Edits to an antibody Fv against ferrous iron transport protein A

The target was ferrous iron transport protein A, a small bacterial protein associated with iron uptake.

Target sequence: MAESCKLSEVPVGRTCKVKELKVKELLKQRILDLGMVPNTEVYVLRRSPWGDPTAYLIRDTCIALRKEEGDKIIVTMN

Starting Fv: VH: QVQLQESGPGLVAPSQSLSITCTVSGFSLTDVIVNWVRQPPGKGLEWLGMIFENGIEVYNSALKSRLSISKDNSKSQVFLKMNSLHTDDTARYYCARTEYLPMDYWGQGTTLTVSS VL: DIVLTQSPASLSASVGETVTITCRASGNVDIYLAWYQQKQGKSPQLLVYSTSNLADGVPSRFSGSGSGTQYSLKINSLQPEDFGSYYCQHDYWTPTTFGGGTKLEIK

Predicted structure:
């Protein structure tokens, strides 16, 4: 059984898969427009020295998400 | 001191390919993102794409089919290639670094004219 | 893609005046809004990052503010070296985009 966690907890350089979106309505629409739906792979590209924000790669798109946003995206580690 | 310098062909015919080199000094390409940005004469700035420390490339989707970004860390060089040039590609082309802030250092740019 | 709309497109002001340039985003860019200055014939230079933080060496007469979709660059007590073009930029997601620019001319 793959262990689930918050997207914000995935280390830089690792890949994970989206399990569940608990984000608010406005951010949810943008995340869905990126194609971040269940089973979508997400790669953690880099993190600022402060640990926030984190850059993620979803297919061909890079997005910056703050910890509070990434905390609302549940993923399974590969 | 941090420096970026672009070099390119200057004048190219339509339908040909562009190759521009960004040579950097004062930092390592393994520590930063390098962006490519262009500016048509008298117009604003357009981001073309970037290459991450680890070599992952991200492109402006409107131009992705024609662009390729690569680098050689040991030579401190980043390369931009663009195929199928149109006269609308006439612009000044910049490379710019992103360490932890937005594009904090820019090259002086190199002008490309696409004309028969 | 997020579109950044700057206003005004051009502006004339005298040395010593205070000016404000605005940048409106078509979607929420959170704190990820930067400002660049481009003097004629030169490359852009970073002025402001993360909405309100001044880049190193930028005079305190520059200030940035805003949130969500509305952002501003304020320049107090204009100096002769402040003329040029100003661009906002977001880097929230790719493609990162620039505003159309504001040309500041000194009377």
């Amino acid at each position: 059984m793959a262990e689930s966690c918050k997207l914000s907890e995935v280390p830089v350089g690792r890949t994970c898969k989206v399990k569940e979106l608990k984000v608010k309505e406005l951010l949810k629409q943008r995340i869905l427009d990126l194609g971040m739906v269940p089973n979508t792979e997400v790669y953690v590209l880099r993190r600022s020295p402060w640990g926030d924000p984190t850059a993620y790669l979803i297919r061909d798109t890079c997005i910056a998400l703050r910890k509070e946003e990434g905390d609302k995206i549940i993923v399974t580690m590969n | 001191q941090v420096q970026l310098q672009e070099s390119g062909p200057g004048l190219v015919a339509p339908s040909q390919s562009l190759s521009i080199t960004c040579t950097v000094s004062g930092f390592s390409l393994t520590d930063v993102i390098v962006n490519w940005v262009r500016q048509p004469p008298g117009k604003g700035l357009e981001w073309l794409g970037m290459i991450f420390e680890n070599g992952i490339e991200v492109y402006n989707s409107a131009l992705k089919s024609r662009l390729s970004i690569s680098k050689d860390n040991s030579k401190s060089q980043v390369f931009l290639k663009m195929n199928s040039l149109h006269t609308d590609d006439t612009a000044r082309y910049y490379c710019a670094r992103t360490e932890y802030l937005p594009m904090d250092y820019w090259g002086q740019g190199t002008t490309l004219t696409v004309s028969s | 893609d997020i579109v950044l709309t700057q206003s005004p497109a051009s502006l004339s002001a005298s040395v010593g005046e205070t000016v404000t340039i605005t940048c409106r985003a078509s979607g929420n860019v959170d704190i990820y809004l930067a400002w660049y200055q481009q003097k004629q014939g030169k490359s852009p230079q970073l002025l402001v990052y993360s909405t309100s933080n001044l880049a190193d060496g930028v005079p305190s007469r520059f200030s940035g503010s805003g949130s969500g979709t509305q952002y501003s660059l304020k320049i107090n007590s204009l100096q002769p070296e402040d003329f040029g073009s100003y661009y906002c930029q977001h880097d929230y997601w790719t493609p990162t985009t620039f505003g159309g620019g504001t040309k500041l001319e000194i009377k």

The site on the target comprised strand residues Y43, L45, R46, L57 and T61 to L65, helical residues R30, L34 and E69, and loop residues P49, P53, D60 and R66. Antibody residues are labelled heavy or light and numbered sequentially along each chain; residues without a chain label belong to the target. All structures and binding effects were computed, and none was checked by experiment. Each mutant was built from, and compared with, the best design so far, called the incumbent.

Heavy I33P/E99S ranked far worse than the starting design. Heavy I33 in CDR-H1 had packed against R46, and heavy E99 in CDR-H3 had made a backbone hydrogen bond to it. The mutant could not be placed reliably on the target. Proline may have distorted the backbone near R46, but the edits were not tested separately.

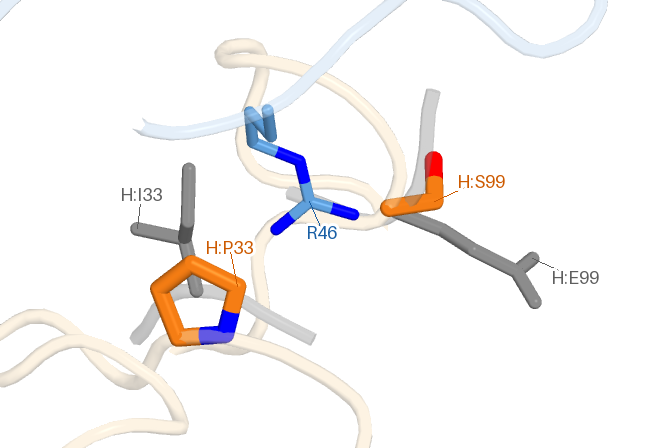
Heavy I33P/E99S beside target R46, with old side chains in gray, new ones in orange and target residues in blue, as in all close-ups. These views use one predicted model apiece and draw its polar contacts as dashes; the discussion ignores those that don't recur across predictions.

Heavy F52V/light W93Y left the ranking essentially unchanged and was not kept. In CDR-H2, valine retained the phenylalanine's contact with L45 but not R46, against which heavy E53 now packed. In CDR-L3, tyrosine kept L34 and I63 but lost R30, while light Y92 gained I63. Neighbours may have compensated for the smaller side chains.

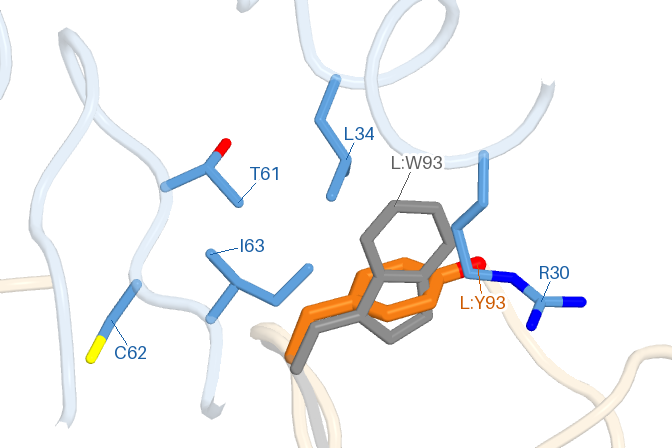
Light W93Y with target R30, L34 and T61 to I63.

With heavy Y100E, the modelled interaction got weaker. Both residues touched P49 from CDR-H3, so no lost contact accounted for the result. A carboxylate, which is costly to remove from water, was probably a poor partner for the nonpolar proline ring.

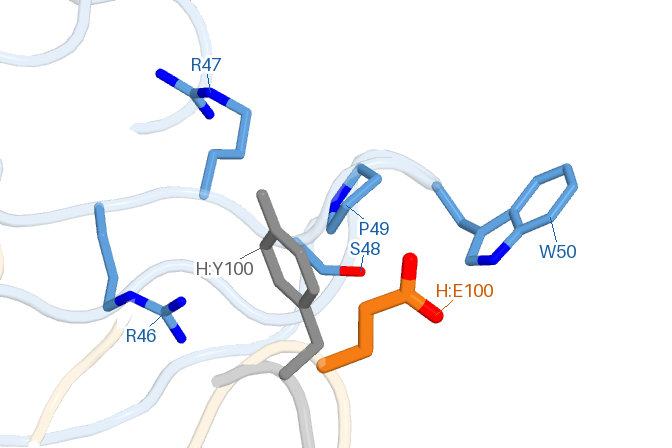
Heavy Y100E beside target R46 to W50.

Heavy I33V/light Y32F improved the modelled interface and became the incumbent. Valine still packed against R46. In CDR-L1, tyrosine had touched only P53, whereas phenylalanine also reached A64 and R66. Heavy E53 gained packing with R46, and light I31 with R66. Removing the hydroxyl may have let the ring settle more closely, although either edit could have contributed.

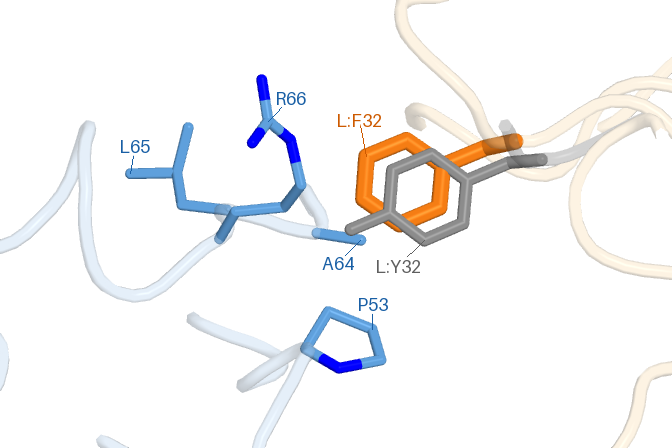
Light Y32F with target P53 and A64 to R66.

Heavy E99L made no appreciable difference to the ranking and was set aside. The hydrogen bond to R46 survived, as expected for a bond made through the backbone, suggesting that the acidic side chain contributed little.

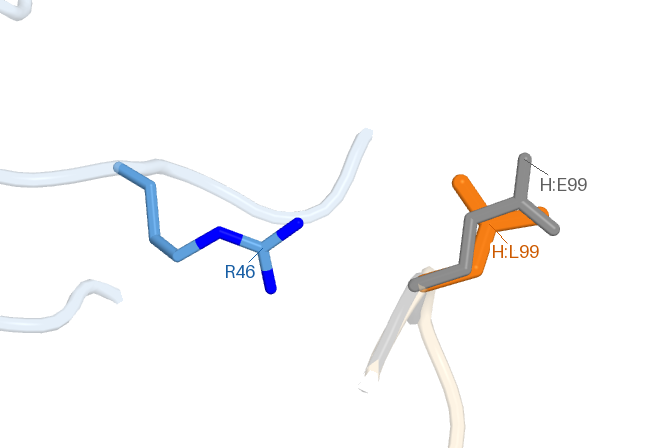
Heavy E99L beside target R46.

Heavy Y100L/light Y92I ranked level with the incumbent, which was retained. Heavy Y100 had contacted both P49 and W50 in that design; leucine kept only P49. Isoleucine in CDR-L3 preserved the backbone hydrogen bond with A64 but lost the packing against it, while light F32 gained L65. Aliphatic replacements thus appeared tolerable, at least as a pair.

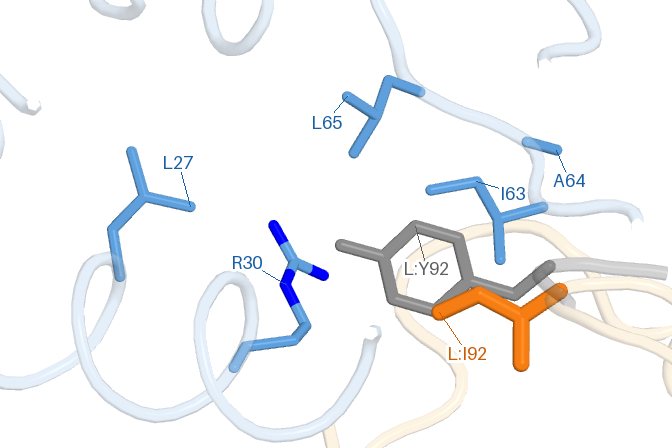
Light Y92I with target L27, R30 and I63 to L65.

Heavy F52N/Y100F was expected to be a much weaker binder. No dependable pose emerged, leaving the fate of the original contacts with L45, R46, P49 and W50 unknown. Placing a polar amide against L45 seemed a likelier cause than removing the tyrosine hydroxyl, but this was not isolated.

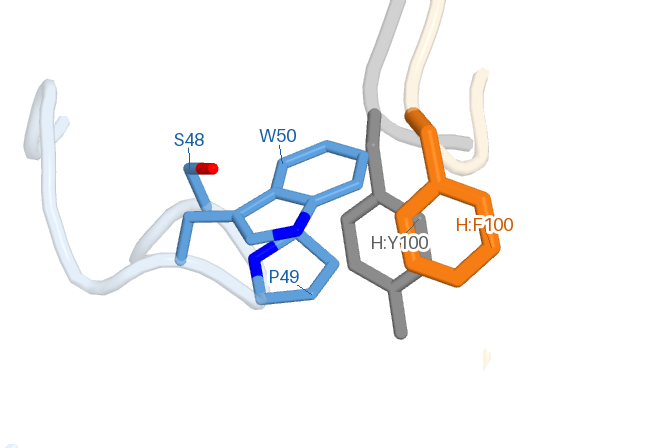
Heavy Y100F beside target S48, P49 and W50.

Heavy F52R/Y100R ranked far below the incumbent and likewise gave no reliable complex. Both aromatic rings had covered largely nonpolar surface. Arginines would bring charge to those patches and, at heavy 52, might also repel R46.

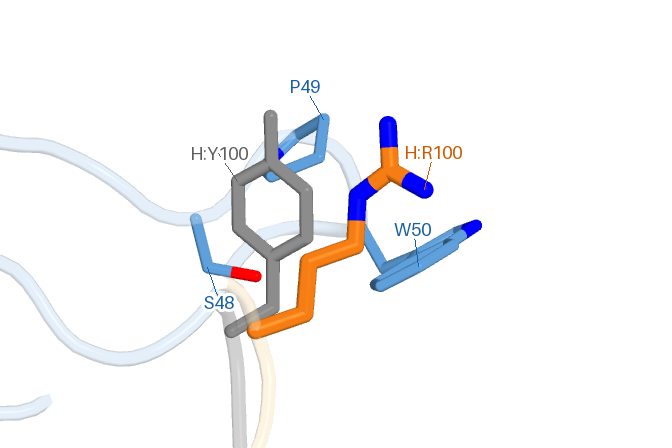
Heavy Y100R laid onto the incumbent's pose, beside target S48, P49 and W50.

For light G27I/W93I, the modelled interaction got stronger, and this mutant became the incumbent. The CDR-L1 glycine had made no consistent contact, and its replacement only grazed R30. At light 93, tryptophan's packing on R30 and I63 gave way to isoleucine's on L34 and I63. Light Y92 also gained I63, while heavy Y100 lost W50. A compact aliphatic side chain plausibly suited the hydrophobic patch, though the gain belonged to the pair.

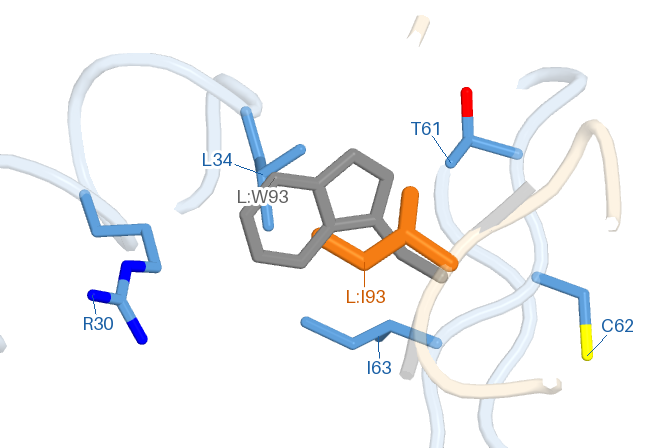
Light W93I with target R30, L34 and T61 to I63.

The modelled interface deteriorated with heavy M50I/I56K, both in CDR-H2. Methionine had packed against C62, which the shorter, branched isoleucine did not consistently reach. Heavy I56 had covered Y43, L45 and L57, whereas lysine kept only L57. Lost hydrophobic packing probably outweighed a new contact between light F32 and L65.

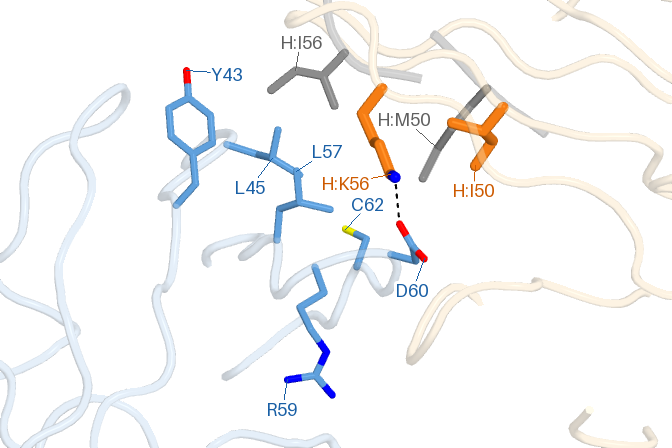
Heavy I56K and M50I with target Y43, L45, L57, R59, D60 and C62.

Light N28G/F32D ranked worse. Glycine gave up a marginal contact with R30, and aspartate retained none of the ring's packing on P53, A64 and R66. Neighbouring light D30 also lost its packing and salt bridge with R66. New contacts from heavy V58 to C62 and light I93 to T61, and the easing of light D30's approach to E69, evidently did not compensate.

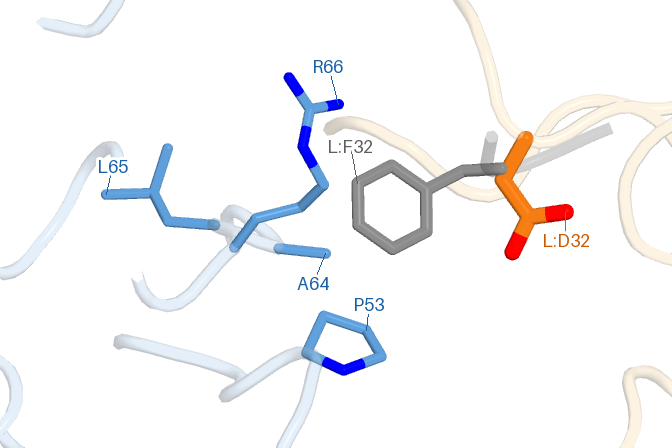
Light F32D with target P53 and A64 to R66.

Light F32Y/T94S was expected to be a weaker binder. Tyrosine kept P53 and A64 but exchanged packing on R66 for a hydrogen bond to its backbone. Light D30 also stopped packing on R66, while heavy V58 gained C62. Serine in CDR-L3 preserved threonine's hydrogen bonds and packing with C62. This again suggested a preference for phenylalanine at light 32, although the lost threonine methyl could have mattered.

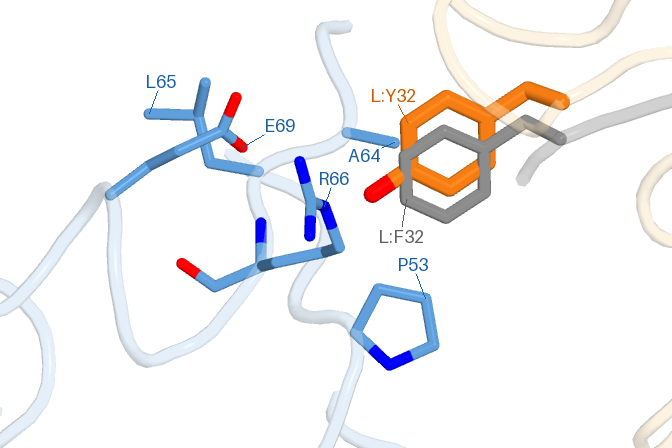
Light F32Y with target P53, A64 to R66 and E69.

Heavy D31G ranked about the same and was not adopted. Aspartate and glycine alike lay at the fringe of the interface, only brushing R46 from CDR-H1. A distant hydrogen bond from light Y92 to R30 disappeared without evident cost.

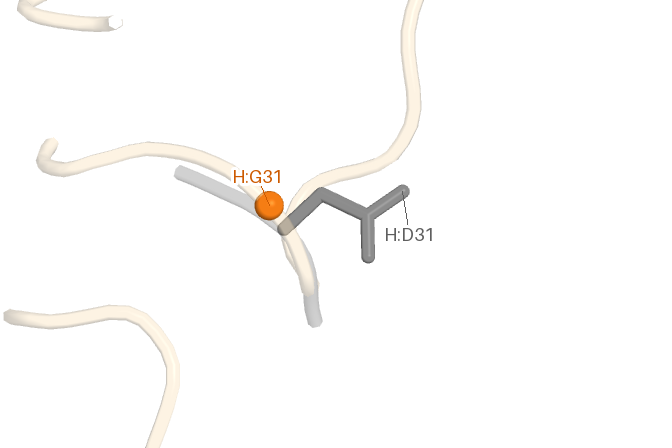
Heavy D31G, with no target residue near enough to be drawn.

Heavy F52R/light D30Y ranked much worse and could not be positioned with confidence. The edits removed the ring that packed on L45 and R46 and the CDR-L1 carboxylate that paired with R66. Either could have been responsible, though both mutants carrying heavy F52R had now fared similarly.

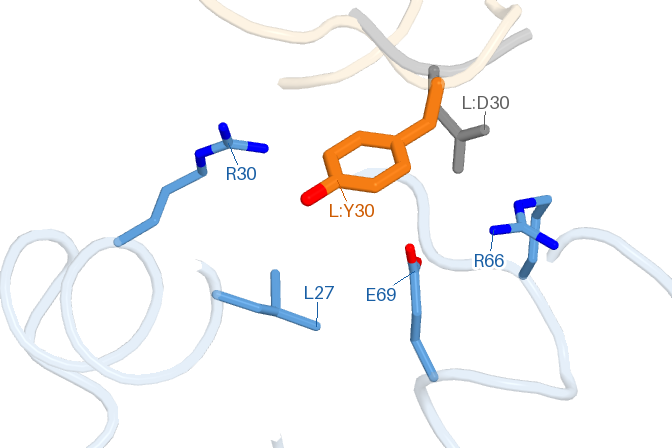
Light D30Y laid onto the incumbent's pose, with target L27, R30, R66 and E69.

Light Y92L ranked better and became the incumbent. Tyrosine had packed against R30 and I63 and, in the incumbent's own model, hydrogen bonded to R30. Leucine instead packed on L34 while preserving the backbone bond with A64. Light N28 gained packing and a backbone hydrogen bond with R30, and light I93 reached T61. The smaller side chain apparently fitted the hydrophobic patch while letting CDR-L1 engage R30.

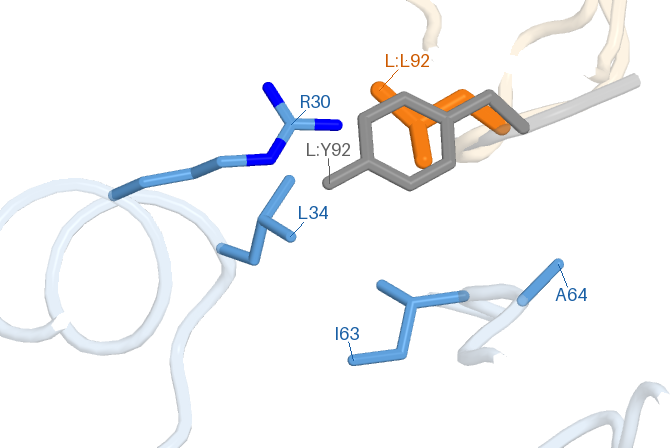
Light Y92L with target R30, L34, I63 and A64.

With light D30W, the modelled interface deteriorated sharply. Aspartate had formed a salt bridge with R66 despite lying near the like-charged E69. Tryptophan packed on L27 and R30 instead, and light N28 lost its hold on R30, although heavy V58 gained C62. This single edit suggested that the charge pair, and room for light N28, mattered more than added nonpolar surface.

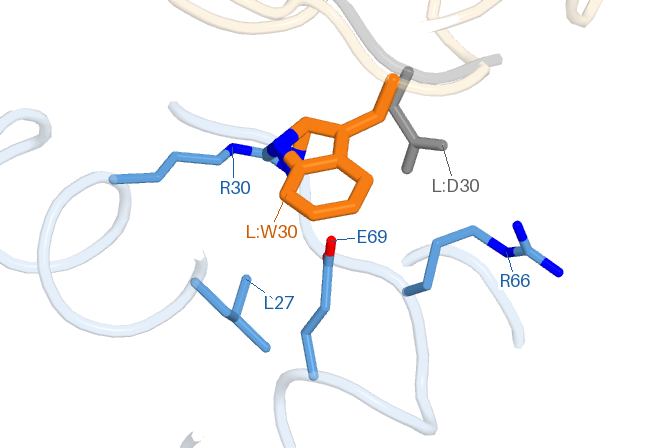
Light D30W with target L27, R30, R66 and E69.

Heavy D31V/light I93W weakened the modelled interaction. Valine remained marginal to R46, like the aspartate. Restoring tryptophan traded T61 for L34 while keeping I63, but light L92 lost L34 and light N28 stopped packing on R30. The bulky ring probably crowded its neighbours, although a cost from valine was not excluded.

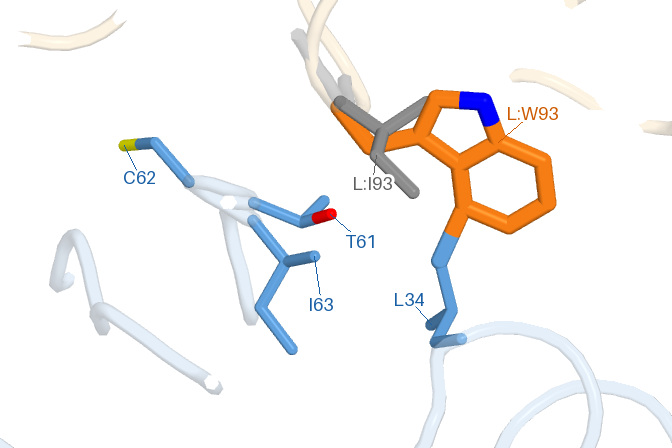
Light I93W with target L34 and T61 to I63.

Light N28A/L92V ranked below the incumbent. Alanine only skimmed R30, losing the asparagine's packing and backbone hydrogen bond. Valine kept the backbone bond with A64 but was apparently too short to reach L34. Heavy V58 gained C62, which did not appear to offset these losses.

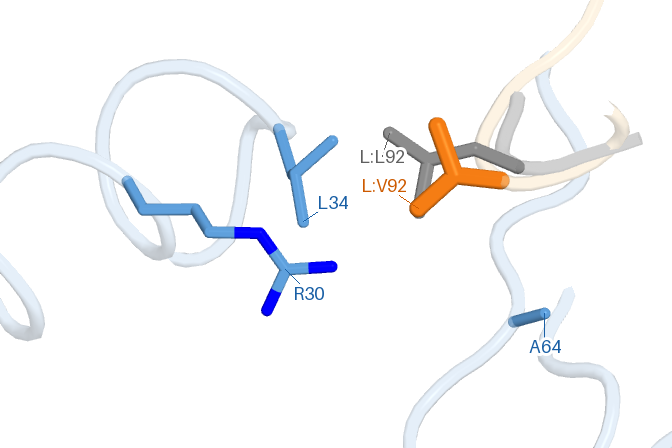
Light N28A/L92V is represented by its L92V edit, with target R30, L34 and A64.

The best design overall carried heavy I33V and light G27I/Y32F/Y92L/W93I. It ranked far better than the start, and its interface was predicted with confidence.

Final Fv: VH: QVQLQESGPGLVAPSQSLSITCTVSGFSLTDVVVNWVRQPPGKGLEWLGMIFENGIEVYNSALKSRLSISKDNSKSQVFLKMNSLHTDDTARYYCARTEYLPMDYWGQGTTLTVSS VL: DIVLTQSPASLSASVGETVTITCRASINVDIFLAWYQQKQGKSPQLLVYSTSNLADGVPSRFSGSGSGTQYSLKINSLQPEDFGSYYCQHDLITPTTFGGGTKLEIK

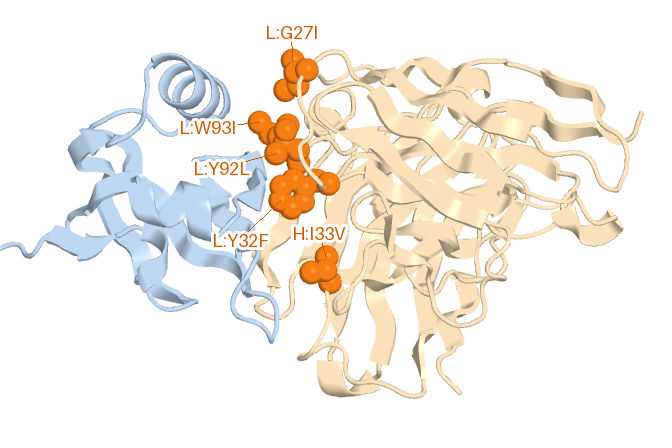
The final complex, with the target in pale blue, the binder in pale orange and side chains that differ from the start as orange spheres.

On the light chain, the predictions favored medium-sized aliphatic residues over large aromatics against L34, T61 and I63: leucine at light 92 and, with less direct evidence, isoleucine at light 93. Light 92 and 94 maintained backbone bonds to the target strand at A64 and C62. The favored CDR-L1 combined phenylalanine at light 32 against P53, A64 and R66, aspartate at light 30 paired with R66, and asparagine at light 28 beside R30.

On the heavy chain, the predictions favored hydrophobic residues at heavy 50, 52 and 56 over Y43, L45, L57 and C62, and an uncharged, largely nonpolar side chain at heavy 100 against P49. Heavy V33 and the backbone of heavy 99 engaged R46. Salt bridges from heavy E53 to R46 and heavy K64 to D60, and a hydrogen bond from heavy N54 to Y43, were present in both the starting and final designs but were not probed. Heavy 31 and 99 tolerated glycine and leucine, respectively. The models argued against charge on the nonpolar patches and against a bulky aromatic at light 30 and, from paired edits only, against a polar residue at heavy 52, proline at heavy 33 and tryptophan at light 93.